# Antibody Fv variants designed against Bacillus subtilis frataxin

The target was frataxin, an intracellular iron chaperone from Bacillus subtilis.

Target sequence: MDVFSEYLAGIADPFHRERTEEVLTWIKNKYPNLHTEIKWNQPMFTDHGTFIIGFSVSKKHLAVAPEKVTIAHVEDDIVKAGYDYTEQLIRIPWNGPVDYTLLEKMIEFNILDKADCSTFWRK

Starting Fv, numbered sequentially along each chain: VH: QVQLVQSGAEVKKPGSSVKVSCKASGYTFKNSYIEWVRQAPGQGLEWMGIIYNVSGTADYNQRFKGRVTITADESTSTAYMELSSLRSEDTAVYYCARTDAFGHFVMDLWGQGTLVTVSS VL: DIVMTQTPLSLSVTPGQPASISCRSSQSVDDPIGDISLHWYLQKPGQSPQLLIYEISNRASGVPDRFSGSGSGTDFTLKISRVEAEDVGVYYCMQDAPDTSTFGQGTKLEIK

Computed backbone of the complex, before any changes:
Amino acid sequence: MDVFSEYLAGIADPFHRERTEEVLTWIKNKYPNLHTEIKWNQPMFTDHGTFIIGFSVSKKHLAVAPEKVTIAHVEDDIVKAGYDYTEQLIRIPWNGPVDYTLLEKMIEFNILDKADCSTFWRK
Amino acid sequence: QVQLVQSGAEVKKPGSSVKVSCKASGYTFKNSYIEWVRQAPGQGLEWMGIIYNVSGTADYNQRFKGRVTITADESTSTAYMELSSLRSEDTAVYYCARTDAFGHFVMDLWGQGTLVTVSS
Amino acid sequence: DIVMTQTPLSLSVTPGQPASISCRSSQSVDDPIGDISLHWYLQKPGQSPQLLIYEISNRASGVPDRFSGSGSGTDFTLKISRVEAEDVGVYYCMQDAPDTSTFGQGTKLEIK
Repeated sequence: MDVFSEYLAGIADPFHRERTEEVLTWIKNKYPNLHTEIKWNQPMFTDHGTFIIGFSVSKKHLAVAPEKVTIAHVEDDIVKAGYDYTEQLIRIPWNGPVDYTLLEKMIEFNILDKADCSTFWRK
Repeated sequence: QVQLVQSGAEVKKPGSSVKVSCKASGYTFKNSYIEWVRQAPGQGLEWMGIIYNVSGTADYNQRFKGRVTITADESTSTAYMELSSLRSEDTAVYYCARTDAFGHFVMDLWGQGTLVTVSS
Repeated sequence: DIVMTQTPLSLSVTPGQPASISCRSSQSVDDPIGDISLHWYLQKPGQSPQLLIYEISNRASGVPDRFSGSGSGTDFTLKISRVEAEDVGVYYCMQDAPDTSTFGQGTKLEIK
């Protein structure tokens, strides 16, 4: 059974649910070695027990959590995508496209940079 | 010029409905959301809900669940808020506000407000 | 339900003096995965509300640099370094959370 199924069913807005499902499914298919789980009632992907990327649904956007180091690393790419962001989150508007190239860059950076990481979060 | 212009003041009887319009001009309507906020006389601001202009779906403050309907018409760049089963405590100024989905997701542009008075 | 508590509810300030308004949320904005943000609005007498500060500390376009915001977790502060006559009105904090938005009760600023 897909661990994200109950989370997705809880998204009331059908457009937000479809968009979120599309993103999570794309990651699962492209990175089949990542472990899928729900923590803090939010969907996320881990690799050998370390956090890689997580998501949360908000009324105004899909929030992406790749850790602070990764946001700093891809800051120019976030700006080029036109997304608002904080030190910890990237905000993908519901009215706009998902930048899958940016997602690839963040996920692959974290997989490589955290290859020897033994803790859930970066130190 | 970038603005939101709302429909005029209304006087309503208890149990009836009101529909307030909010016409956007000077910017790309589909790049935004429209949020609705009300203010009873002498009181603070209360968030009512949001419309996602592209999908046409809306989310609501649960305090208004079942009584409020928010819609949008992209062809006229106009959002609407309808409040049904009106009570005297629904007397308020109703504001629409733009949320820029390609900016900071904040209500950075407000309409002039529409006074709705509910009296018998 | 999220509760936003502002203090003081009313503030009378001599022109040129500083002012400080506190906002406390029942729900933290420091959630590492969830996205909760905090904004400040000003409603001048007879006007619609206007955005003043977004995301805790960023001034909206056209807002003078005498306005600043700070805070984290559940505790937030709006400061005016030198109050001017045009600053009169009601100041609202607002928490923008995943399912709803919640305003504080407002703080009325008057000139002494």

All structures and binding outcomes described here were computed by a predictive model, not measured.

(1) The starting Fv received VH Glu35Gln, VH Thr57Lys and VL Glu55Tyr. The glutamates had formed salt bridges with target Lys60 and Arg91, respectively, and the threonine had hydrogen-bonded to target Asp13. Predicted affinity fell sharply, and the edits were dropped. No reliable binding pose emerged, plausibly because two charge pairs were removed while a lysine was placed beside their positively charged patch.

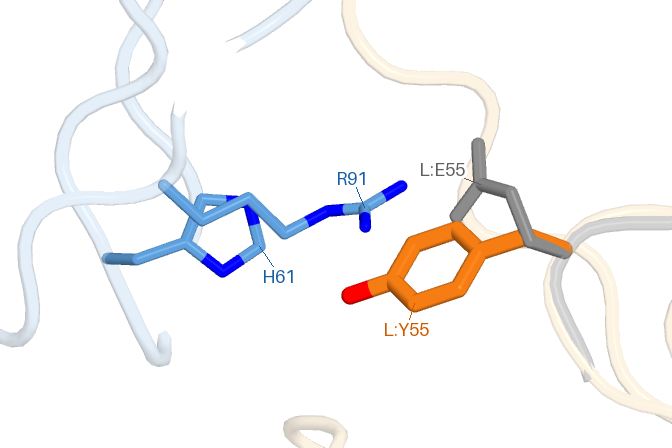
VL Glu55Tyr is shown near target His61 and Arg91, with the earlier binder overlaid on the new pose (old side chain gray, new orange, target blue). In every panel, a dashed line is a polar contact in that particular model; the text follows the consensus of the predictions, so the two can differ.

(2) VH Tyr33Thr, VL Ser37Gln and VL Asp96Ile were also made in the starting Fv. The tyrosine had hydrogen-bonded to the target backbone at Lys60 and Trp94, the serine had grazed target Arg91, and the aspartate had paired with target Lys59 and Lys60. This design came out far behind in the prediction and could not be placed with confidence. Weakening two contacts around Lys60 together was a likely cause.

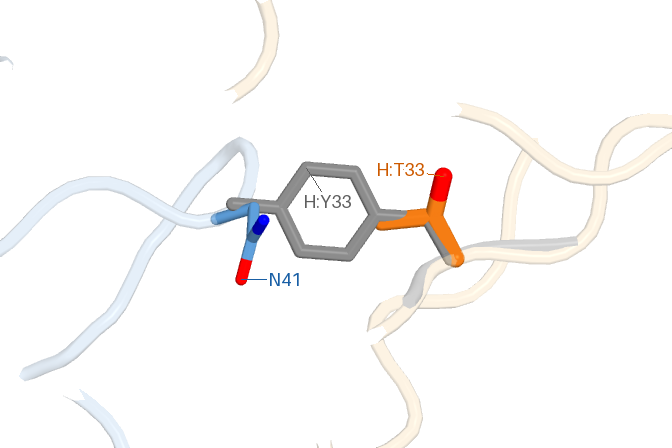
VH Tyr33Thr is shown near target Asn41, with the earlier binder overlaid on the new pose.

(3) VH Gly103Lys, VL Gly34Tyr and VL Asp99Glu altered residues that had only brushed the target, at Asp84, at Ser56 and Leu89, and at Lys59, respectively. Predicted affinity rose greatly, making this the best design so far. VH Lys103 hydrogen-bonded to the backbone of target Gly82, while the other two remained peripheral. Nearby, VL Asp31 and Ile33 gained contacts with target Gln88 and Trp121. CDR-L1 may have settled more favorably, but no single edit could be credited.

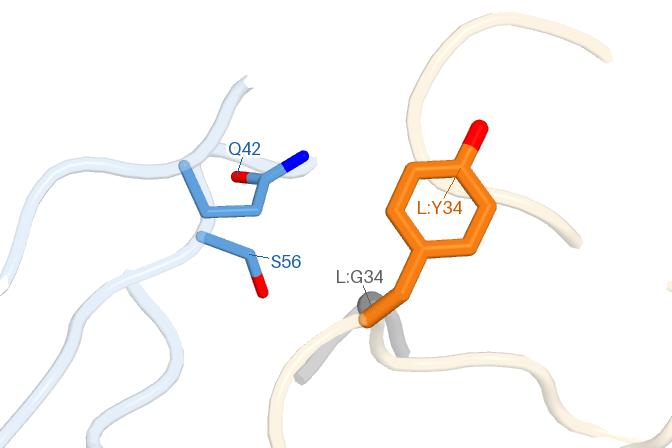
VL Gly34Tyr is shown with target Gln42 and Ser56.

(4) Design 3 received VH Tyr52His, Thr99Asp and Phe105His. On the target, the tyrosine had contacted Asp13, His16 and Lys59, the threonine Lys60, and the phenylalanine Lys60, His61, Asp84, Arg91 and Pro93. The combination was predicted to be harmful. VH Asp99 gained a salt bridge to target Lys60, but VH His105 no longer packed against Lys60 or Pro93, and VH His52 rested on target Phe15. Lost nonpolar packing may have outweighed the new charge pair.

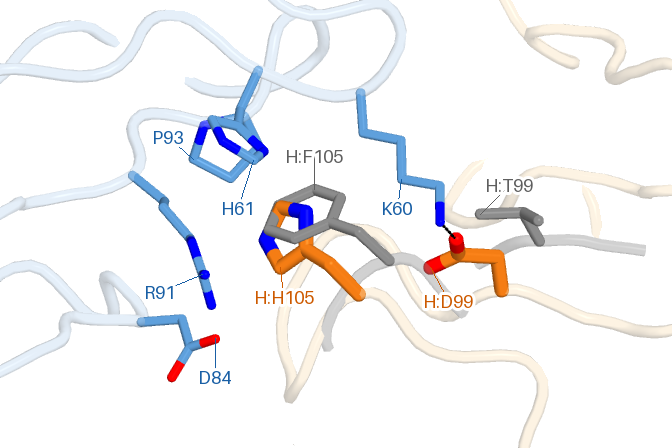
VH Phe105His and Thr99Asp are shown with target Lys60, His61, Asp84, Arg91 and Pro93.

(5) VH His104Pro, VH Phe105Val and VL Pro98Ala replaced a histidine skirting target Asp84, the broadly packed phenylalanine, and a proline lying against target Ser58. Predicted affinity fell far below that of design 3. The new residues made only backbone hydrogen bonds to target Lys59 or Lys60, and VH Glu35 lost its salt bridge. Smaller side chains probably left this region poorly supported.

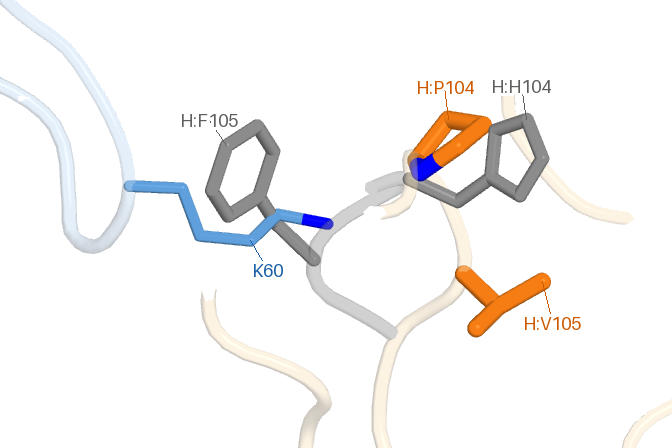
VH Phe105Val and His104Pro are shown near target Lys60, with the earlier binder overlaid on the new pose.

(6) The next edits were VH Lys30Leu, Glu35Tyr and Asp59Phe. The glutamate had paired with target Lys60, whereas the lysine had grazed target Asn95 and the aspartate target Ala12 and Lys59. The prediction put this design behind design 3. VH Tyr35 hydrogen-bonded to target Lys60, and the VH Leu30 backbone to target Asn95. VH Phe59 packed against target Lys59, which lost contact with VH Trp47 and Tyr52, suggesting that the added rings disturbed the fit around both lysines.

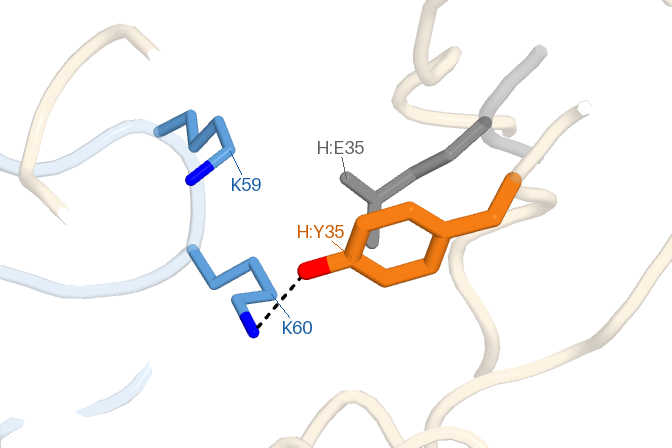
VH Glu35Tyr is shown with target Lys59 and Lys60.

(7) VH Tyr52Asn, Thr99Ser and His104Asn changed the tyrosine lying against target Asp13, His16 and Lys59, the threonine against Lys60 and the histidine near Asp84. Predicted affinity hardly moved, and design 3 was retained. VH Asn52 hydrogen-bonded to target Asn95, perhaps offsetting the loss of the ring, while VH Ser99 and Asn104 made only glancing contacts.

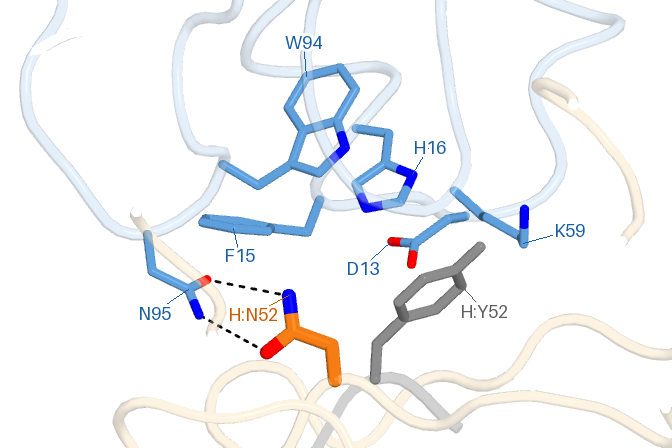
VH Tyr52Asn is shown with target Asp13, His16, Lys59 and Asn95.

(8) VH Phe102His, VL Pro32Asp and VL Thr100Gln were combined. The phenylalanine had rested on target Pro93 and Asn95 and the proline on target Trp121, while the threonine had grazed target Lys59. A large fall in predicted affinity followed. None of the new residues made more than marginal contact, so exchanging two nonpolar contacts for polar groups was the likely cost.

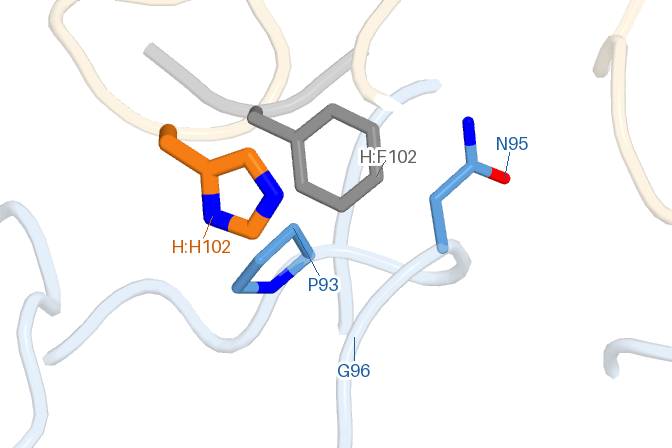
VH Phe102His is shown with target Pro93, Asn95 and Gly96.

(9) VH Tyr52Asn was tried again on design 3, now with VH Ser55Tyr and VL Glu99Asp. The tyrosine had contacted target Asp13, His16 and Lys59, the serine had hydrogen-bonded to Asp13, and the glutamate had brushed Lys59. This design came out slightly ahead in the prediction and was carried forward. VH Asn52 again bonded to target Asn95, VH Tyr55 and Thr57 packed against target Phe15, and VL Asp99 stayed peripheral. Covering that aromatic residue on a target helix may have supplied the gain.

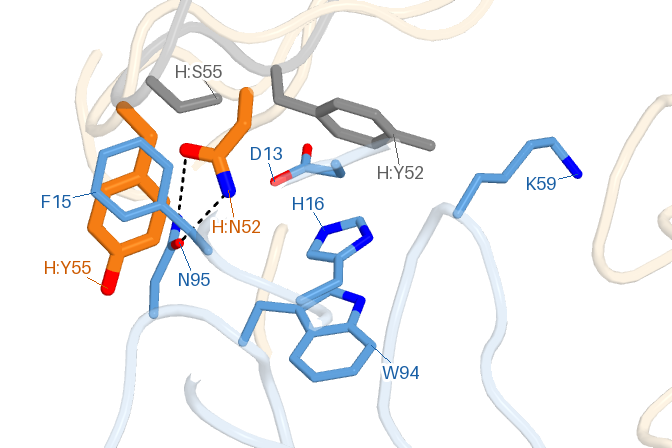
VH Tyr52Asn and Ser55Tyr are shown with target Asp13, Phe15, His16, Lys59 and Asn95.

(10) Design 9 received VH Lys103Gly, VH His104Pro and VL Asp31Asn. The lysine had bonded to the backbone of target Gly82, the histidine had grazed target Asp84, and the aspartate's backbone had bonded to target Gln88. The edits were predicted to be harmless but were not kept. VL Asn31 preserved the backbone bond, and both VH residues merely skirted Asp84, implying that the Gly82 bond mattered little.

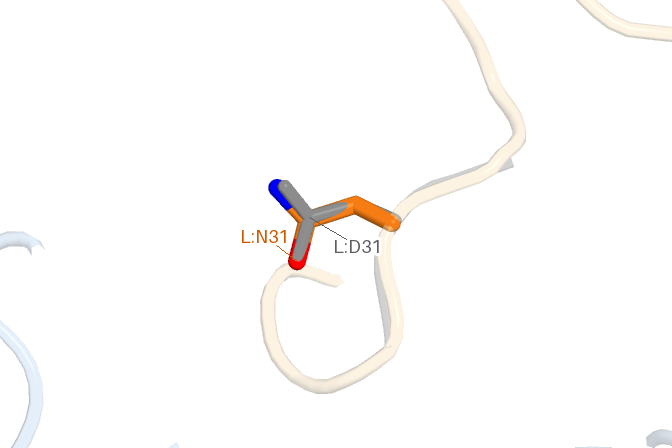
VL Asp31Asn is shown, with no target residue near enough to draw.

(11) VH Lys103Gly was next combined with VH Phe105Tyr and VL Ile33Phe. On the target, the lysine had reached Gly82, the phenylalanine Lys60, His61, Asp84 and Arg91, and the isoleucine a largely nonpolar patch of Gln42, Phe51, Phe55, Ala65 and Trp121. Predicted affinity fell slightly relative to design 9. The Gly82 bond disappeared, VH Tyr105 kept the ring's contacts, and VL Phe33 added target Trp40, Met44 and Gly54 but lost Phe55. These contacts did not clearly explain the decline.

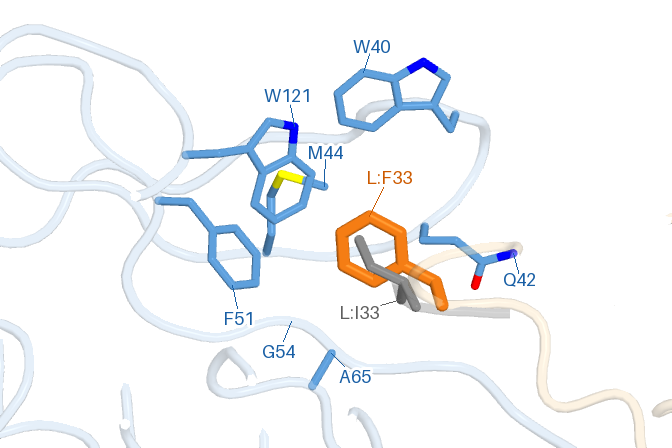
VL Ile33Phe is shown with target Trp40, Gln42, Met44, Phe51 and Trp121.

(12) VH Thr57Asn, VH Phe105Val and VL Ile33Phe replaced the threonine contacting target Asp13 and Phe15, the ring against target Lys60 and Arg91, and the isoleucine on the nonpolar patch. Together they were predicted to be harmful. VH Asn57 preserved its predecessor's contacts and VL Phe33 again spread across the patch, but VH Val105 made no lasting contact. As in design 5, valine was probably too short to replace the ring.

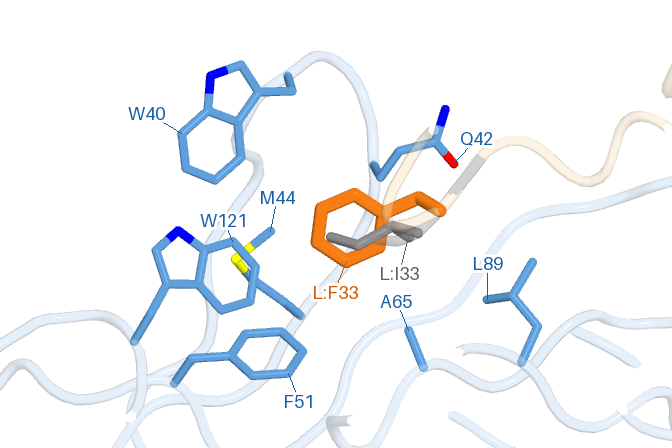
VL Ile33Phe is shown with target Trp40, Met44, Phe51, Leu89 and Trp121.

(13) VH Tyr55Met, VH Phe102Tyr and VL Asp96Glu altered the partners of target Phe15, of Pro93 and Asn95, and of Lys59 and Lys60, respectively. The prediction placed the result level with design 9, which remained the best design so far. Each replacement kept those contacts, including both salt bridges, suggesting that chemical character mattered more here than exact identity.

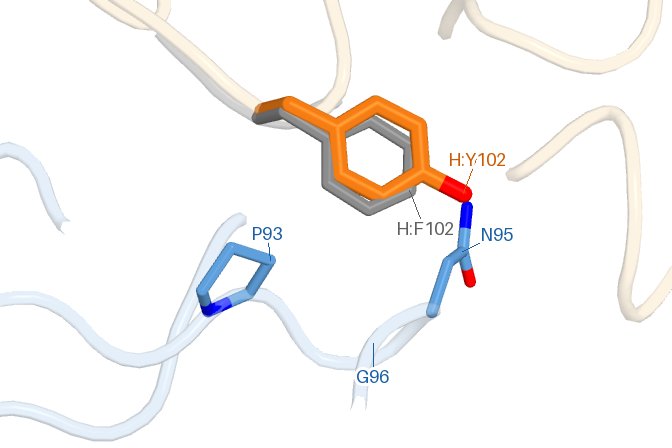
VH Phe102Tyr is shown with target Pro93, Asn95 and Gly96.

(14) VH Thr57Val and His104Asn accompanied VL Ile33Phe. The threonine had hydrogen-bonded to target Asp13 and touched Phe15, the histidine had grazed target Asp84, and the isoleucine had occupied the nonpolar patch. Predicted affinity fell. VH Val57 kept only its packing against Asp13, the VH Asn104 backbone bonded to Asp84, and VL Phe33 again missed target Phe55. Either the lost hydroxyl or the phenylalanine's fit could have been responsible.

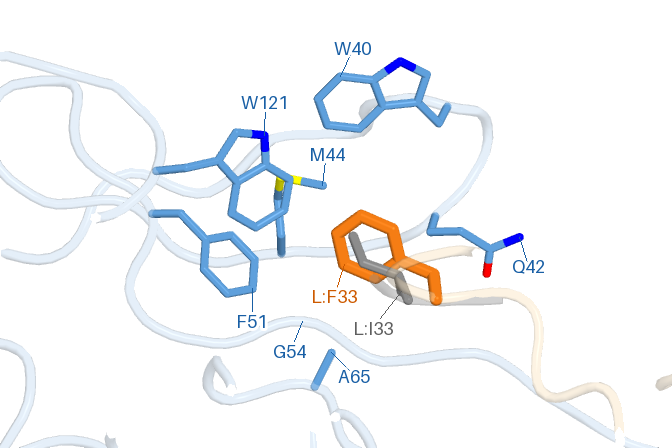
VL Ile33Phe is shown with target Trp40, Met44, Phe51, Gly54 and Ala65.

(15) VH Lys103Gly and His104Pro returned, this time with VL Tyr34Ile. The lysine had bonded to target Gly82, the histidine had lain near target Asp84, and the tyrosine had brushed target Gln42, Ser56 and Leu89. Predicted affinity rose slightly over design 9, and this became the best design so far. VL Ile34 packed against Gln42, while both VH residues only grazed Asp84. Since the same VH edits appeared in the neutral design 10, the isoleucine was the likeliest contributor, although that design also carried VL Asp31Asn.

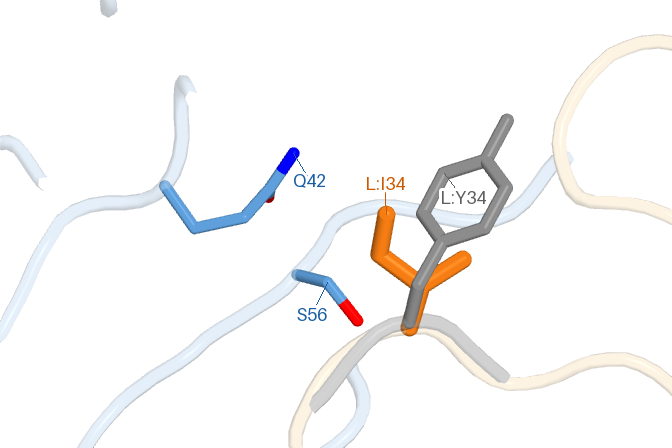
VL Tyr34Ile is shown with target Gln42 and Ser56.

(16) Design 15 received VH Asn53Gly, Val54Tyr and Phe102Tyr. The asparagine had made no persistent contact, the valine had touched target Asn95, and the phenylalanine target Pro93 and Asn95. The set was predicted to be neutral and was not adopted. The glycine stayed clear of the target and both tyrosines reproduced the earlier contacts, so their extra bulk apparently added little.

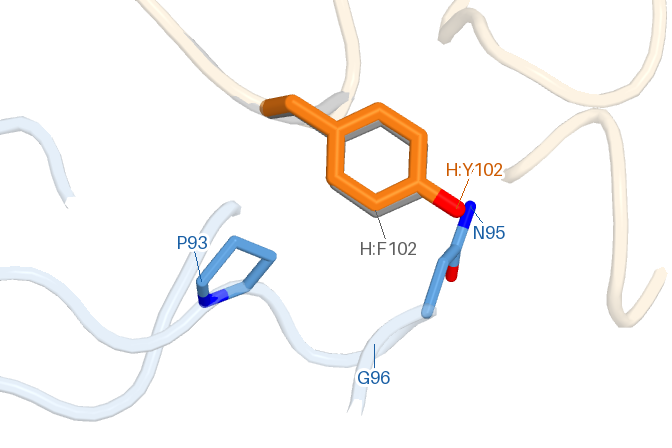
VH Phe102Tyr is shown beside target Pro93, Asn95 and Gly96.

(17) VH Val54Tyr, VL Asp31Asn and VL Ser37Thr changed the valine against target Asn95 and the residues hydrogen-bonded to target Gln88 and Arg91. Predicted affinity stayed near that of design 15, which was retained. The first two contacts persisted, but VL Thr37 only brushed Arg91. The serine's bond was perhaps dispensable because acidic VL residues also engaged that arginine.

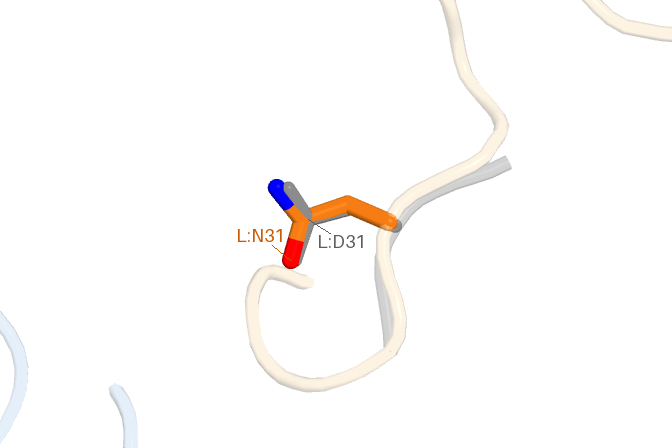
VL Asp31Asn is shown without target residues, none being close enough to draw.

(18) VH Glu35Gln, VH Tyr55Ile and VL Asp99Gln followed. The glutamate had paired with target Lys60, the tyrosine had contacted target Phe15 and the Trp94 backbone, and the aspartate had grazed target Lys59. The edits were predicted to be harmless, though none was kept. VH Gln35 lost contact, VH Ile55 still covered Phe15, and VL Gln99 remained peripheral. New backbone bonds from VH Asp100 and Ala101 to target Lys60 may have compensated for the missing salt bridge.

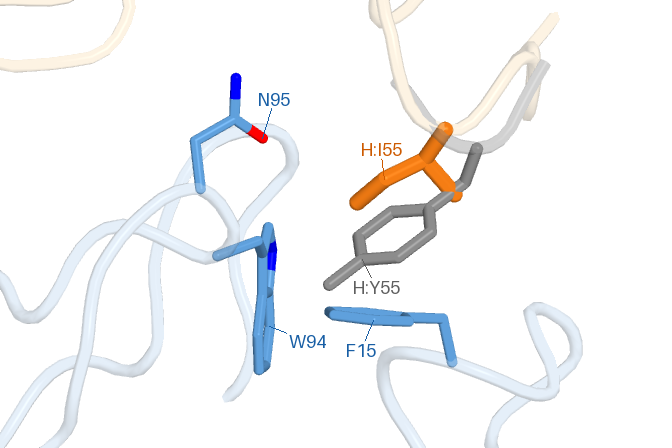
VH Tyr55Ile is shown with target Phe15, Trp94 and Asn95.

(19) VH Asp59Gly was combined with VL Ile33Tyr and Ala97Tyr. The aspartate had touched target Lys59 near the like-charged Asp13, the isoleucine had occupied the nonpolar patch, and the alanine's backbone had bonded to Lys59. The design came out even with design 15 in the prediction. VH Gly59 lost contact, and VL Tyr97 kept the backbone bond. VL Tyr33 packed across the patch and hydrogen-bonded to the target backbone at Pro43 and Phe55, which may explain why this ring seemed better tolerated than phenylalanine.

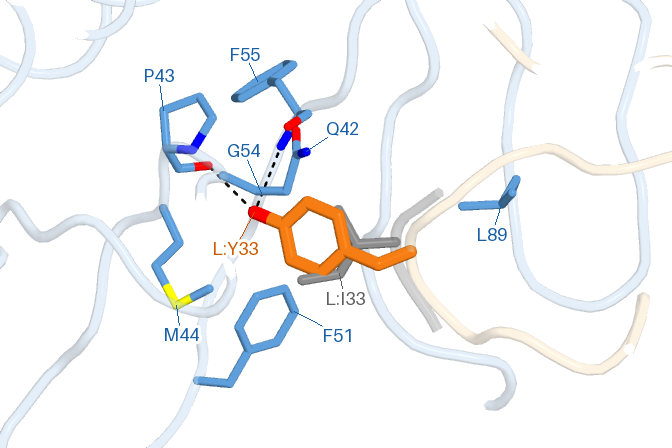
VL Ile33Tyr is shown with target Gln42, Pro43, Met44, Phe51 and Phe55.

Design 15 was the best overall, with a confidently modelled interface and a predicted affinity far above that of the starting Fv. Its net edits were VH Tyr52Asn, Ser55Tyr and His104Pro, and VL Gly34Ile.

Final Fv: VH: QVQLVQSGAEVKKPGSSVKVSCKASGYTFKNSYIEWVRQAPGQGLEWMGIINNVYGTADYNQRFKGRVTITADESTSTAYMELSSLRSEDTAVYYCARTDAFGPFVMDLWGQGTLVTVSS VL: DIVMTQTPLSLSVTPGQPASISCRSSQSVDDPIIDISLHWYLQKPGQSPQLLIYEISNRASGVPDRFSGSGSGTDFTLKISRVEAEDVGVYYCMQDAPDTSTFGQGTKLEIK

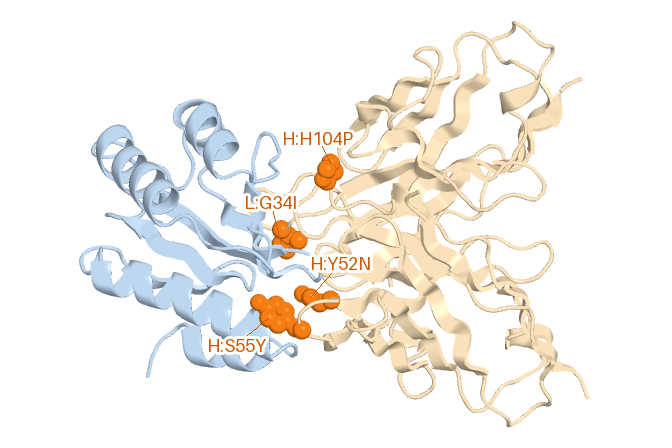
The final complex is shown with frataxin in pale blue, the Fv in pale orange, and side chains differing from the start as orange spheres.

The predictions favored acidic partners for the target's basic residues: aspartate or glutamate at VL 96 for Lys59 and Lys60, and VL Asp35 and Glu55 for Arg91. The CDR-L3 backbone also held target Lys59, while VH Glu35 paired with Lys60 but was replaceable in one setting. Around these charges, the favored designs carried nonpolar packing: phenylalanine at VH 105 against target Lys60, His61 and Arg91, phenylalanine or tyrosine at VH 102 against target Pro93, and VL Pro32 against target Trp121. Isoleucine or tyrosine suited VL 33, isoleucine VL 34, and tyrosine, methionine or isoleucine VH 55 over target Phe15. VH Asn52 and Thr57 supplied hydrogen bonds to target Asn95 and Asp13.

Because edits always came in groups, the liabilities were inferred rather than isolated. The predictions disfavored removing several polar contacts to the basic residues at once, valine or histidine at VH 105, histidine at VH 102 together with aspartate at VL 32, and phenylalanine at VL 33, despite its wider reach.